# Shaping a minibinder for a Bacillales glutathione peroxidase

How does a small helical protein grip a surface made mostly of loops, where greasy side chains lie among positive charges and exposed backbone? This site on a Bacillales glutathione peroxidase poses that problem for a 93-residue minibinder. All structures and outcomes here come from computation, not experiment.

Target sequence: MNPIYNIYVTSSEGQEVSMADYQGQVLLIVNTASKCGFTPQFKELQSLYEKYKDQGFTVLGFPSDEFMNQEFEEQEKIIEFCQLNYGVTFPVFQKTNVKGKAIHPLFSYLTAEKSGLFTETVKWNFTKFLVDREGNVKSRYAPKTSPLKIEDDLQKLL

Starting binder: DWADATRLFDQAVRIFDQIKNIVSEPMKDAKNRSADAFVMEFIRDEDDDEPPMTRAQRRAIIVRHLSALIRYLRAQGDPGADEAERLLRDWMR

Backbone model:
């Protein structure tokens, strides 16, 4: 069994969610921030989600304030921002540590499976990880990479 | 030299974060936009096809973005502009 499916994350409402609930789906896992200049990517992520969700694809958003505190303190404001400004309907989880000693096990796993060009750790908001239906981390994409440029790689895994 | 690129990136981010503590509230959005623009230019895509930047090129990116922010702060009359300039000057030594 792929180790990713033994990991638990926390929903925006504070509920424990097993990554095993996503077994059999292709996942695009993204660390996000609401006050970041890359927030137009929320619209692009939503577009991919709407296009492929019925083919076993989902986007999982993990807010973080660890890069220059570019996130709201209150979880409800994070959700309201994404929904009101970008129409996000894919899952957005509880604010999560994506680097450092308190790194969440999910991001510890993702970065160990796919390191960046000059470092393993997540370096900024909107780093993306593409995961196949068996839980294998296939690709990592830098913050500047438009979600729409991931589409060809995504299609190969569907 | 990827270890060197990481050190330079972390140093630059620390300077941007220190500037956060010294600029007025209206200038915090400008600082965030400047930091994001810096990251977009400095951090490479995951694609290996591009040649690595030299140390001099990476240092020039840092100076360019921080100098532009300092010029903007000064144009807006923000009293933090002088301290921001000292932070950059100290880093350049």
């Amino acid at each position: 069994m792929n180790p990713i499916y033994n990991i638990y994350v926390t929903s925006s409402e504070g509920q424990e969610v097993s990554m095993a609930d996503y077994q059999g789906q292709v996942l695009l896992i993204v660390n996000t921030a609401s006050k970041c200049g890359f927030t137009p990517q929320f619209k692009e992520l939503q577009s991919l989600y709407e296009k492929y969700k019925d083919q076993g694809f989902t986007v999982l958003g993990f807010p973080s304030d660890e890069f220059m505190n570019q996130e709201f303190e209150e979880q409800e404001k994070i959700i309201e921002f994404c929904q009101l400004n970008y129409g996000v309907t894919f899952p957005v989880f509880q604010k999560t540590n994506v680097k450092g000693k308190a790194i969440h096990p999910l991001f510890s796993y993702l970065t160990a499976e796919k390191s960046g060009l000059f470092t393993e750790t997540v370096k900024w908001n909107f780093t993306k990880f593409l995961v196949d239906r068996e839980g294998n981390v296939k690709s990592r994409y830098a913050p500047k990479t438009s979600p729409l440029k991931i589409e060809d790689d995504l299609q190969k895994l569907l | 030299d990827w270890a060197d690129a990481t050190r330079l990136f972390d140093q630059a981010v620390r300077i941007f974060d220190q500037i956060k503590n010294i600029v007025s509230e209206p200038m915090k959005d400008a600082k965030n936009r400047s930091a994001d623009a810096f990251v977009m230019e400095f951090i490479r895509d995951e694609d290996d096809d591009e040649p690595p930047m030299t140390r001099a090129q990476r240092r020039a990116i840092i100076v360019r973005h921080l100098s532009a922010l300092i010029r903007y702060l000064r144009a807006q009359g923000d009293p933090g502009a002088d301290e921001a300039e000292r932070l950059l000057r100290d880093w350049m030594r």

Each candidate carries substitutions in the binder and is compared with the current lead, initially the starting sequence.

## F9E, D36S and I43M

What is the expected outcome of F9E, D36S and I43M together?

Probably diminished binding. In the lead, Phe9 and Ile43 rest against target Lys123, while Asp36 hydrogen-bonds to target Trp124 and the Gly37 backbone. The candidate cannot be placed reliably, and no single substitution can be blamed.

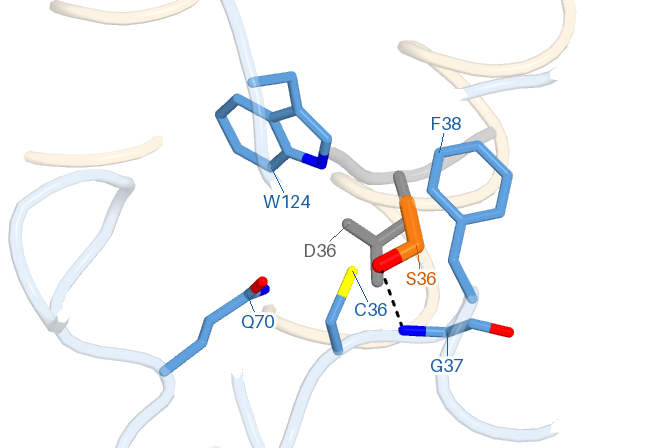
D36S near target Gly37, Gln70 and Trp124, with the old side chain gray, the new one orange and target residues blue. In every panel, a dashed line is a polar contact in that particular model; a bond that most other predictions lack is treated as absent in the text.

## D17Y, A35G and M40F

Is combining D17Y, A35G and M40F favourable for binding?

No, it is predicted to be unfavourable. Originally, Asp17 grazes target Met68, Ala35 leans on it, and Met40 meets target Phe38 and Lys144. Glycine may loosen helix 2, or the new rings may crowd the interface, but no dependable complex emerges to settle this.

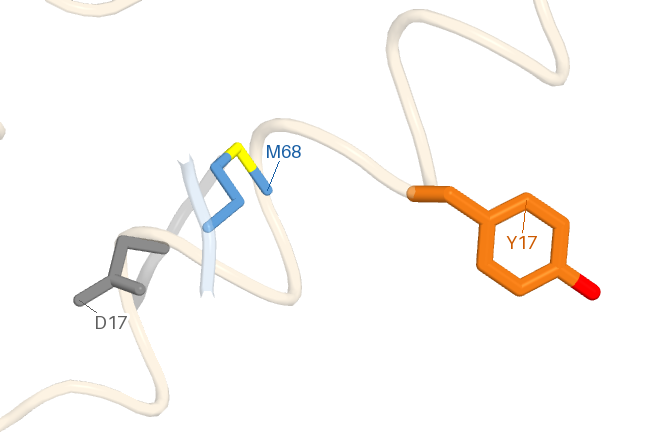
D17Y beside target Met68, with the candidate overlaid on the lead's pose.

## D36L

Would D36L leave binding unaffected?

No, predicted binding drops, and the binder's placement becomes uncertain. Leucine resembles aspartate in shape but cannot supply its hydrogen bonds to target Gly37 and Trp124, suggesting that this helix 2 position needs polar chemistry.

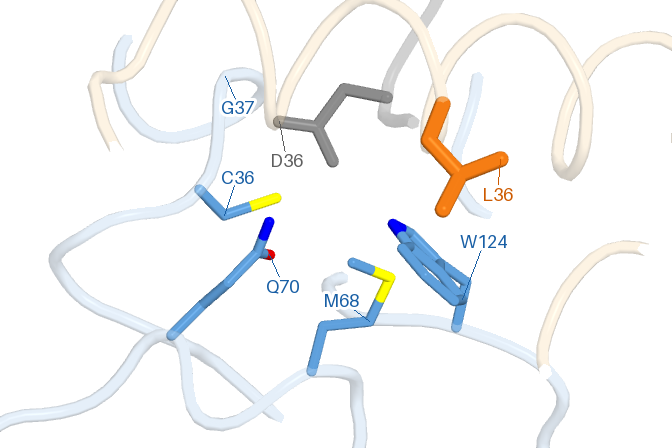
D36L overlaid on the lead's pose, near target Gly37, Gln70 and Trp124.

## F9W, F16D and R44L

Does binding go down after F9W, F16D and R44L?

Yes, it is expected to fall. In the lead, Phe9 meets target Lys123, Phe16 covers target Met68, and loop residue Arg44 skims target Ala142 and Lys144. A charge beside methionine could be costly, but without a trustworthy pose the cause stays open.

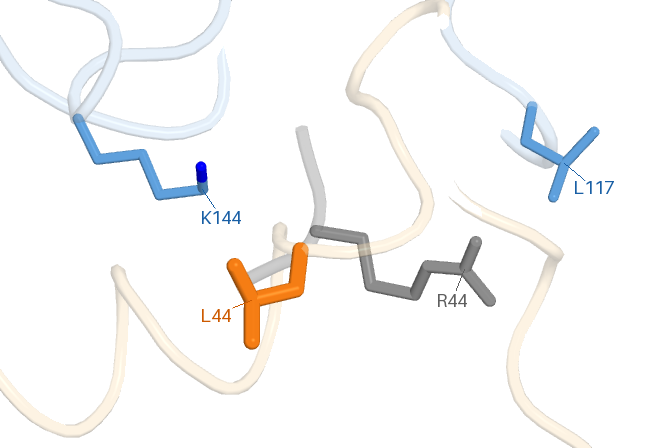
R44L with target Leu117 and Lys144.

## M40A

Does M40A strengthen binding?

Yes, predicted binding is far stronger, and this becomes the current lead. Alanine in helix 2 keeps methionine's contact with target Phe38, though here it gives up Lys144. Elsewhere, binder Arg33 gains contacts with target Lys35 and Gly37, and binder Thr6 settles against target Phe118. The smaller side chain may let the binder seat more closely.

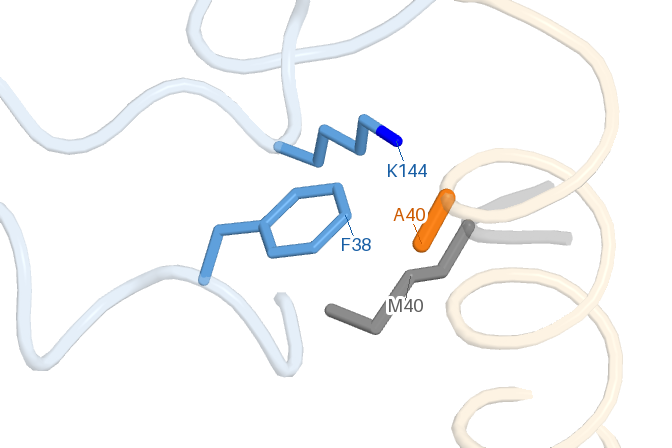
M40A with target Phe38 and Lys144.

## D10Q

What should we expect from D10Q?

Probably much weaker binding. Asp10 in helix 1 forms a salt bridge with target Lys123, whereas neutral glutamine finds no lasting partner. The negative charge appears to matter.

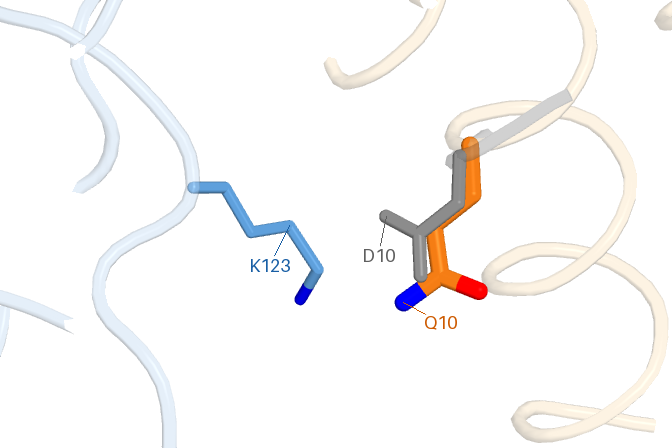
D10Q with target Lys123.

## V39F

Is V39F a favourable change?

No, it is computed to be highly unfavourable. Val39 in helix 2 nestles against target Trp124 and Pro143. With phenylalanine, no convincing bound arrangement appears, plausibly because the ring is too large for that space.

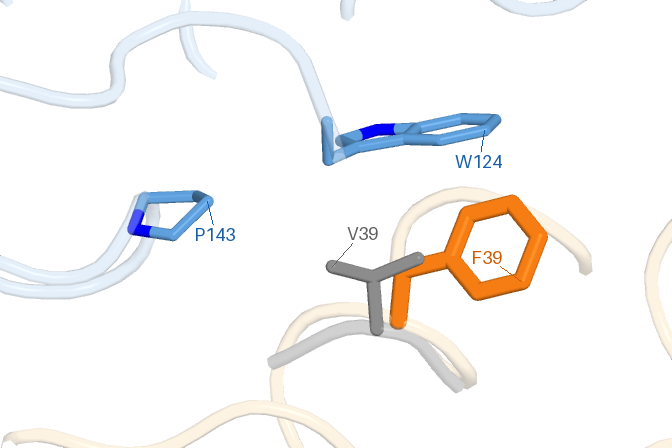
V39F with target Trp124 and Pro143.

## T6E

Is it true that T6E leaves binding unchanged?

No, modelled binding rises, and T6E joins M40A in the lead. Thr6 in helix 1 touches target Phe118 and hydrogen-bonds to its backbone. Glutamate gives up that bond but keeps the packing, adding a hydrogen bond to target Thr119 and a salt bridge with Lys123. Its reach and charge both seem to suit this loop.

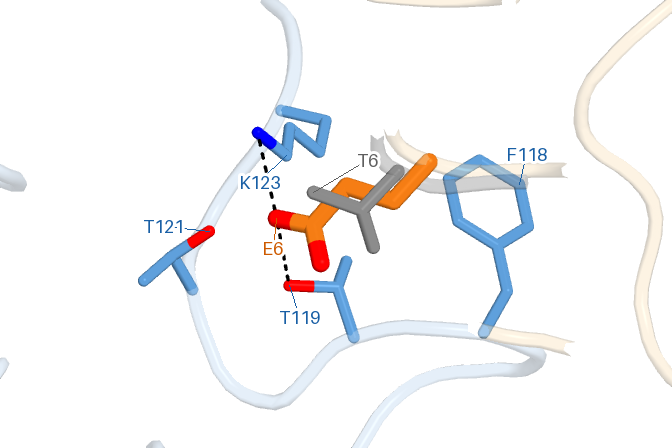
T6E with target Phe118, Thr119 and Lys123.

## D36H

After D36H, does binding fall?

Yes, the prediction is a steep fall. In the current lead, Asp36 hydrogen-bonds to target Gly37, Gln70 and Trp124. Histidine merely rests against target Gly37 and Phe38, and binder Asn32 and Ala35 lose contacts too. Polarity alone is apparently no replacement for aspartate's compact carboxylate.

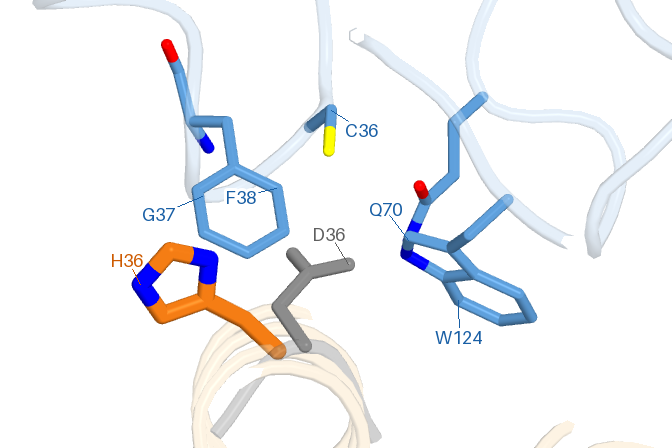
D36H with target Gly37, Phe38, Gln70 and Trp124.

## W2S

Does W2S tighten binding?

No, predicted binding stays about the same, and the lead is kept. At the start of helix 1, Trp2 touches target Leu117 and Phe118, while serine retains only Phe118. The large ring seems to contribute little.

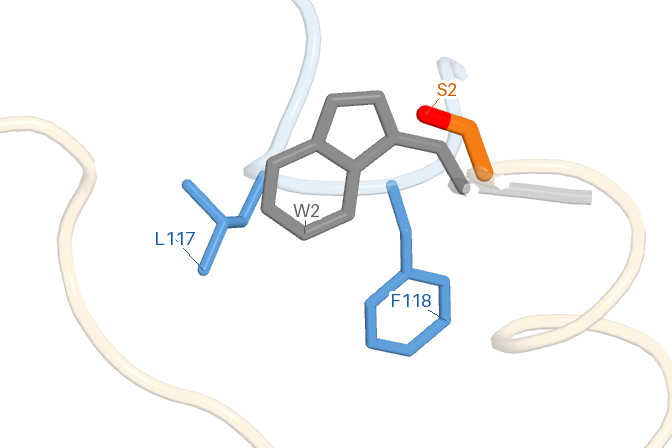
W2S with target Leu117 and Phe118.

## F9V

What is the likely effect of F9V?

Binding is expected to weaken greatly. Valine in helix 1 still touches target Phe118 and Lys123, as phenylalanine does, but binder Glu6 loses its packing against Phe118 and binder Asp36 its bond to target Gln70. The ring may fill space that keeps the wider interface aligned.

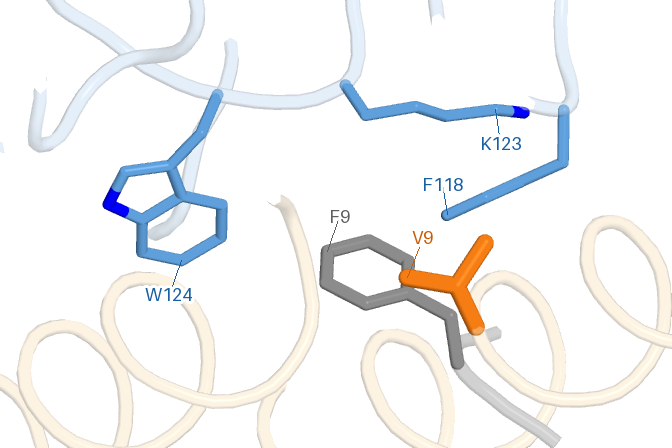
F9V with target Phe118, Lys123 and Trp124.

## W2N, K31A and R44Q

Are W2N, K31A and R44Q favourable together?

Yes, predicted binding improves, and all three enter the lead. Their own contacts do not explain why: Asn2 loses target Leu117, Ala31 largely withdraws from target Met68, and Gln44 remains peripheral. The gains lie elsewhere, as binder Asp17 and Lys20 meet target Met68 and binder Ile43 meets target Lys123. No one substitution can take the credit.

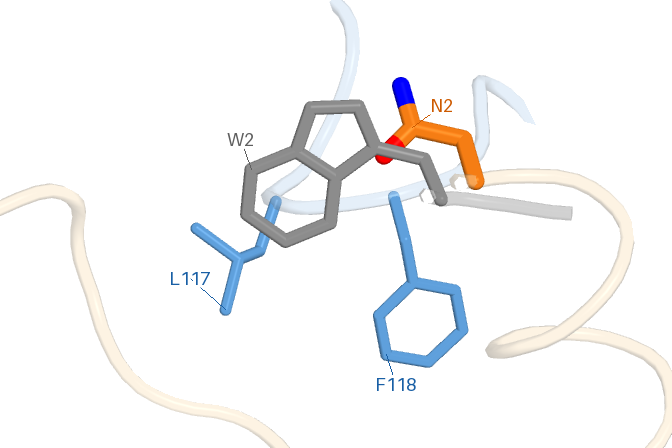
W2N with target Leu117 and Phe118.

## F42R

Would binding be unaffected by F42R?

Yes, essentially so in the model, and the lead stands. Both side chains lie against target Phe118 from helix 2, so arginine's hydrocarbon stem may stand in for the ring.

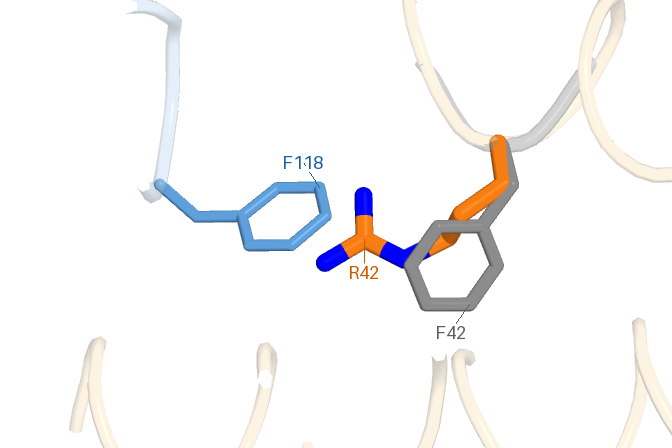
F42R with target Phe118.

## A35I

Does binding decline with A35I?

Yes, it is predicted to decline. Isoleucine keeps alanine's contacts with target Met68 and Trp124, but binder Arg33 lets go of target Lys35 and Gly37, and binder Asp36 loses its bond to target Gln70. The extra bulk probably nudges helix 2 outward.

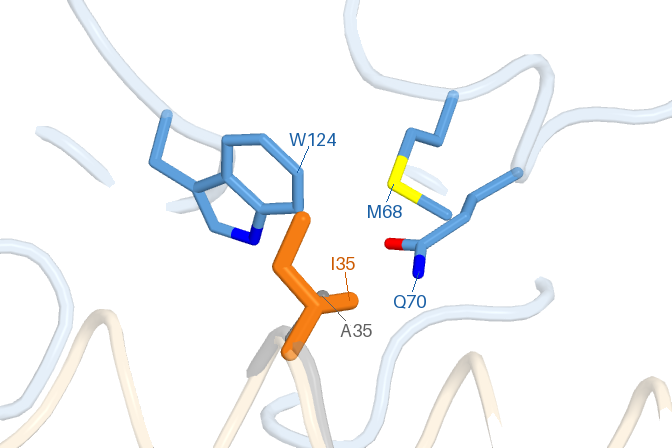
A35I with target Met68, Gln70 and Trp124.

## R33A

Does R33A make binding stronger?

No, computed binding stays about level, and the substitution is not kept. Arg33 in helix 2 hydrogen-bonds to the backbone of target Lys35 and touches Gly37, while alanine does neither. Those contacts may only just repay the cost of immobilizing a flexible side chain.

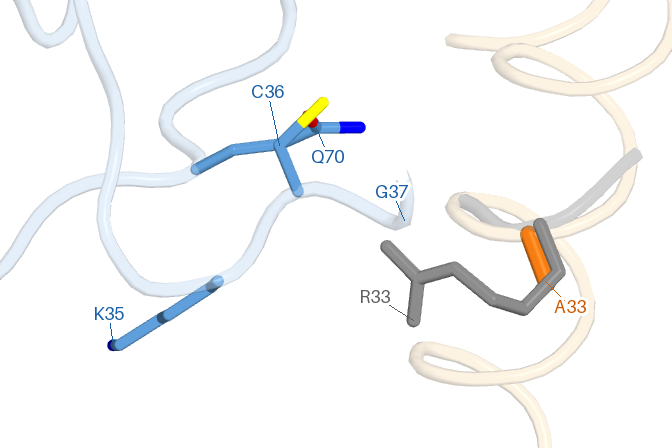
R33A with target Lys35 and Gly37.

## E41Q

What outcome is expected for E41Q?

Probably unchanged binding, so the lead remains. Neither glutamate nor glutamine steadily engages the target from this helix 2 position, which likely explains why the charge is dispensable.

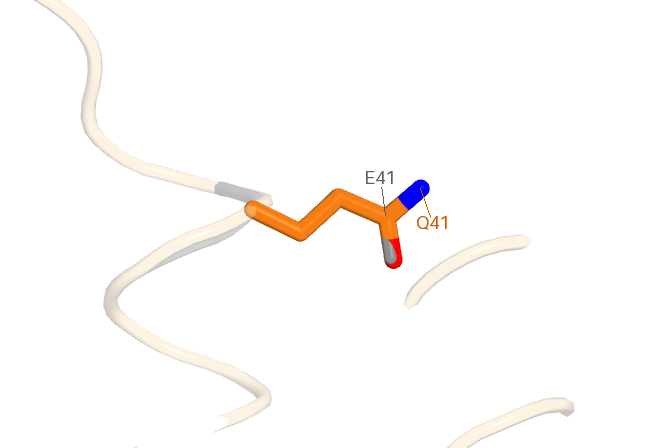
E41Q, with no target residue close enough to draw.

## E6M, N32F and V39N

Do E6M, N32F and V39N together favour binding?

No, predicted binding is far worse. Met6 preserves glutamate's packing but loses the hydrogen bond to target Thr119 and the salt bridge with Lys123. Phe32 adds target Met68 to the existing Gln70 contact, while polar Asn39 keeps target Trp124 but loses Pro143. The losses at binder positions 6 and 39 are plausible causes, though their effects cannot be separated.

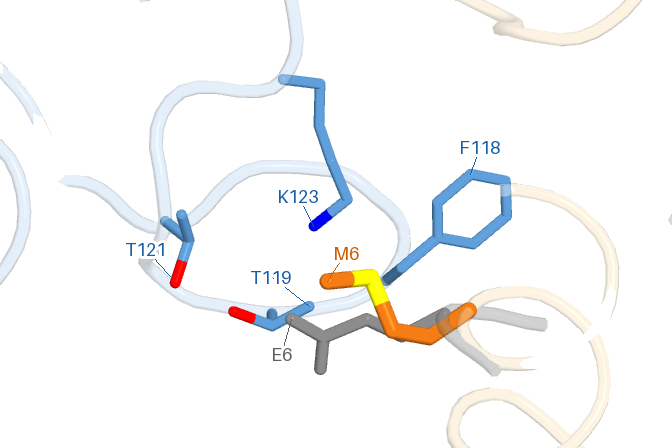
E6M with target Phe118, Thr119 and Lys123.

## What does this target want from a binder?

The best design overall carries W2N, T6E, K31A, M40A and R44Q, and is predicted to bind far better than the start.

Final binder: DNADAERLFDQAVRIFDQIKNIVSEPMKDAANRSADAFVAEFIQDEDDDEPPMTRAQRRAIIVRHLSALIRYLRAQGDPGADEAERLLRDWMR

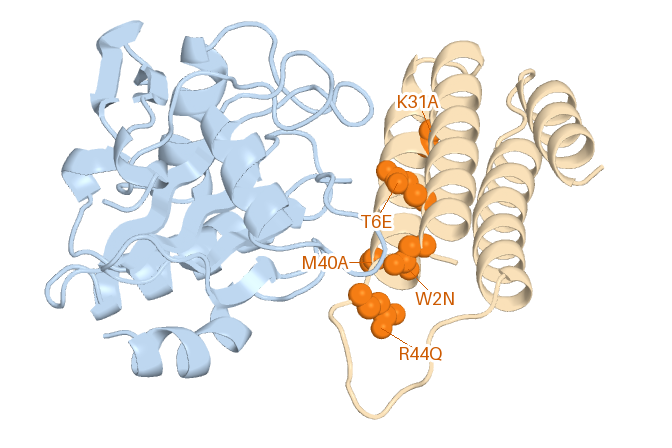
The final complex, with the target pale blue, the binder pale orange and side chains that differ from the start as orange spheres.

On helix 1, the predictions favour acidic Glu6 and Asp10 around target Lys123, with Phe9 lying against target Phe118 and Lys123. On helix 2, they favour Asp36 for hydrogen bonds to target Gly37, Gln70 and Trp124, surrounded by compact, nonpolar Ala35, Val39 and Ala40. Binder positions 2, 33, 41 and 42 tolerate the replacements tried, so a visible contact is not always an important one.

The predictions argue against neutralizing Asp10, shrinking Phe9, replacing Asp36, or adding bulk at binder positions 35, 39 and 40, where a close fit appears to matter more than a large side chain.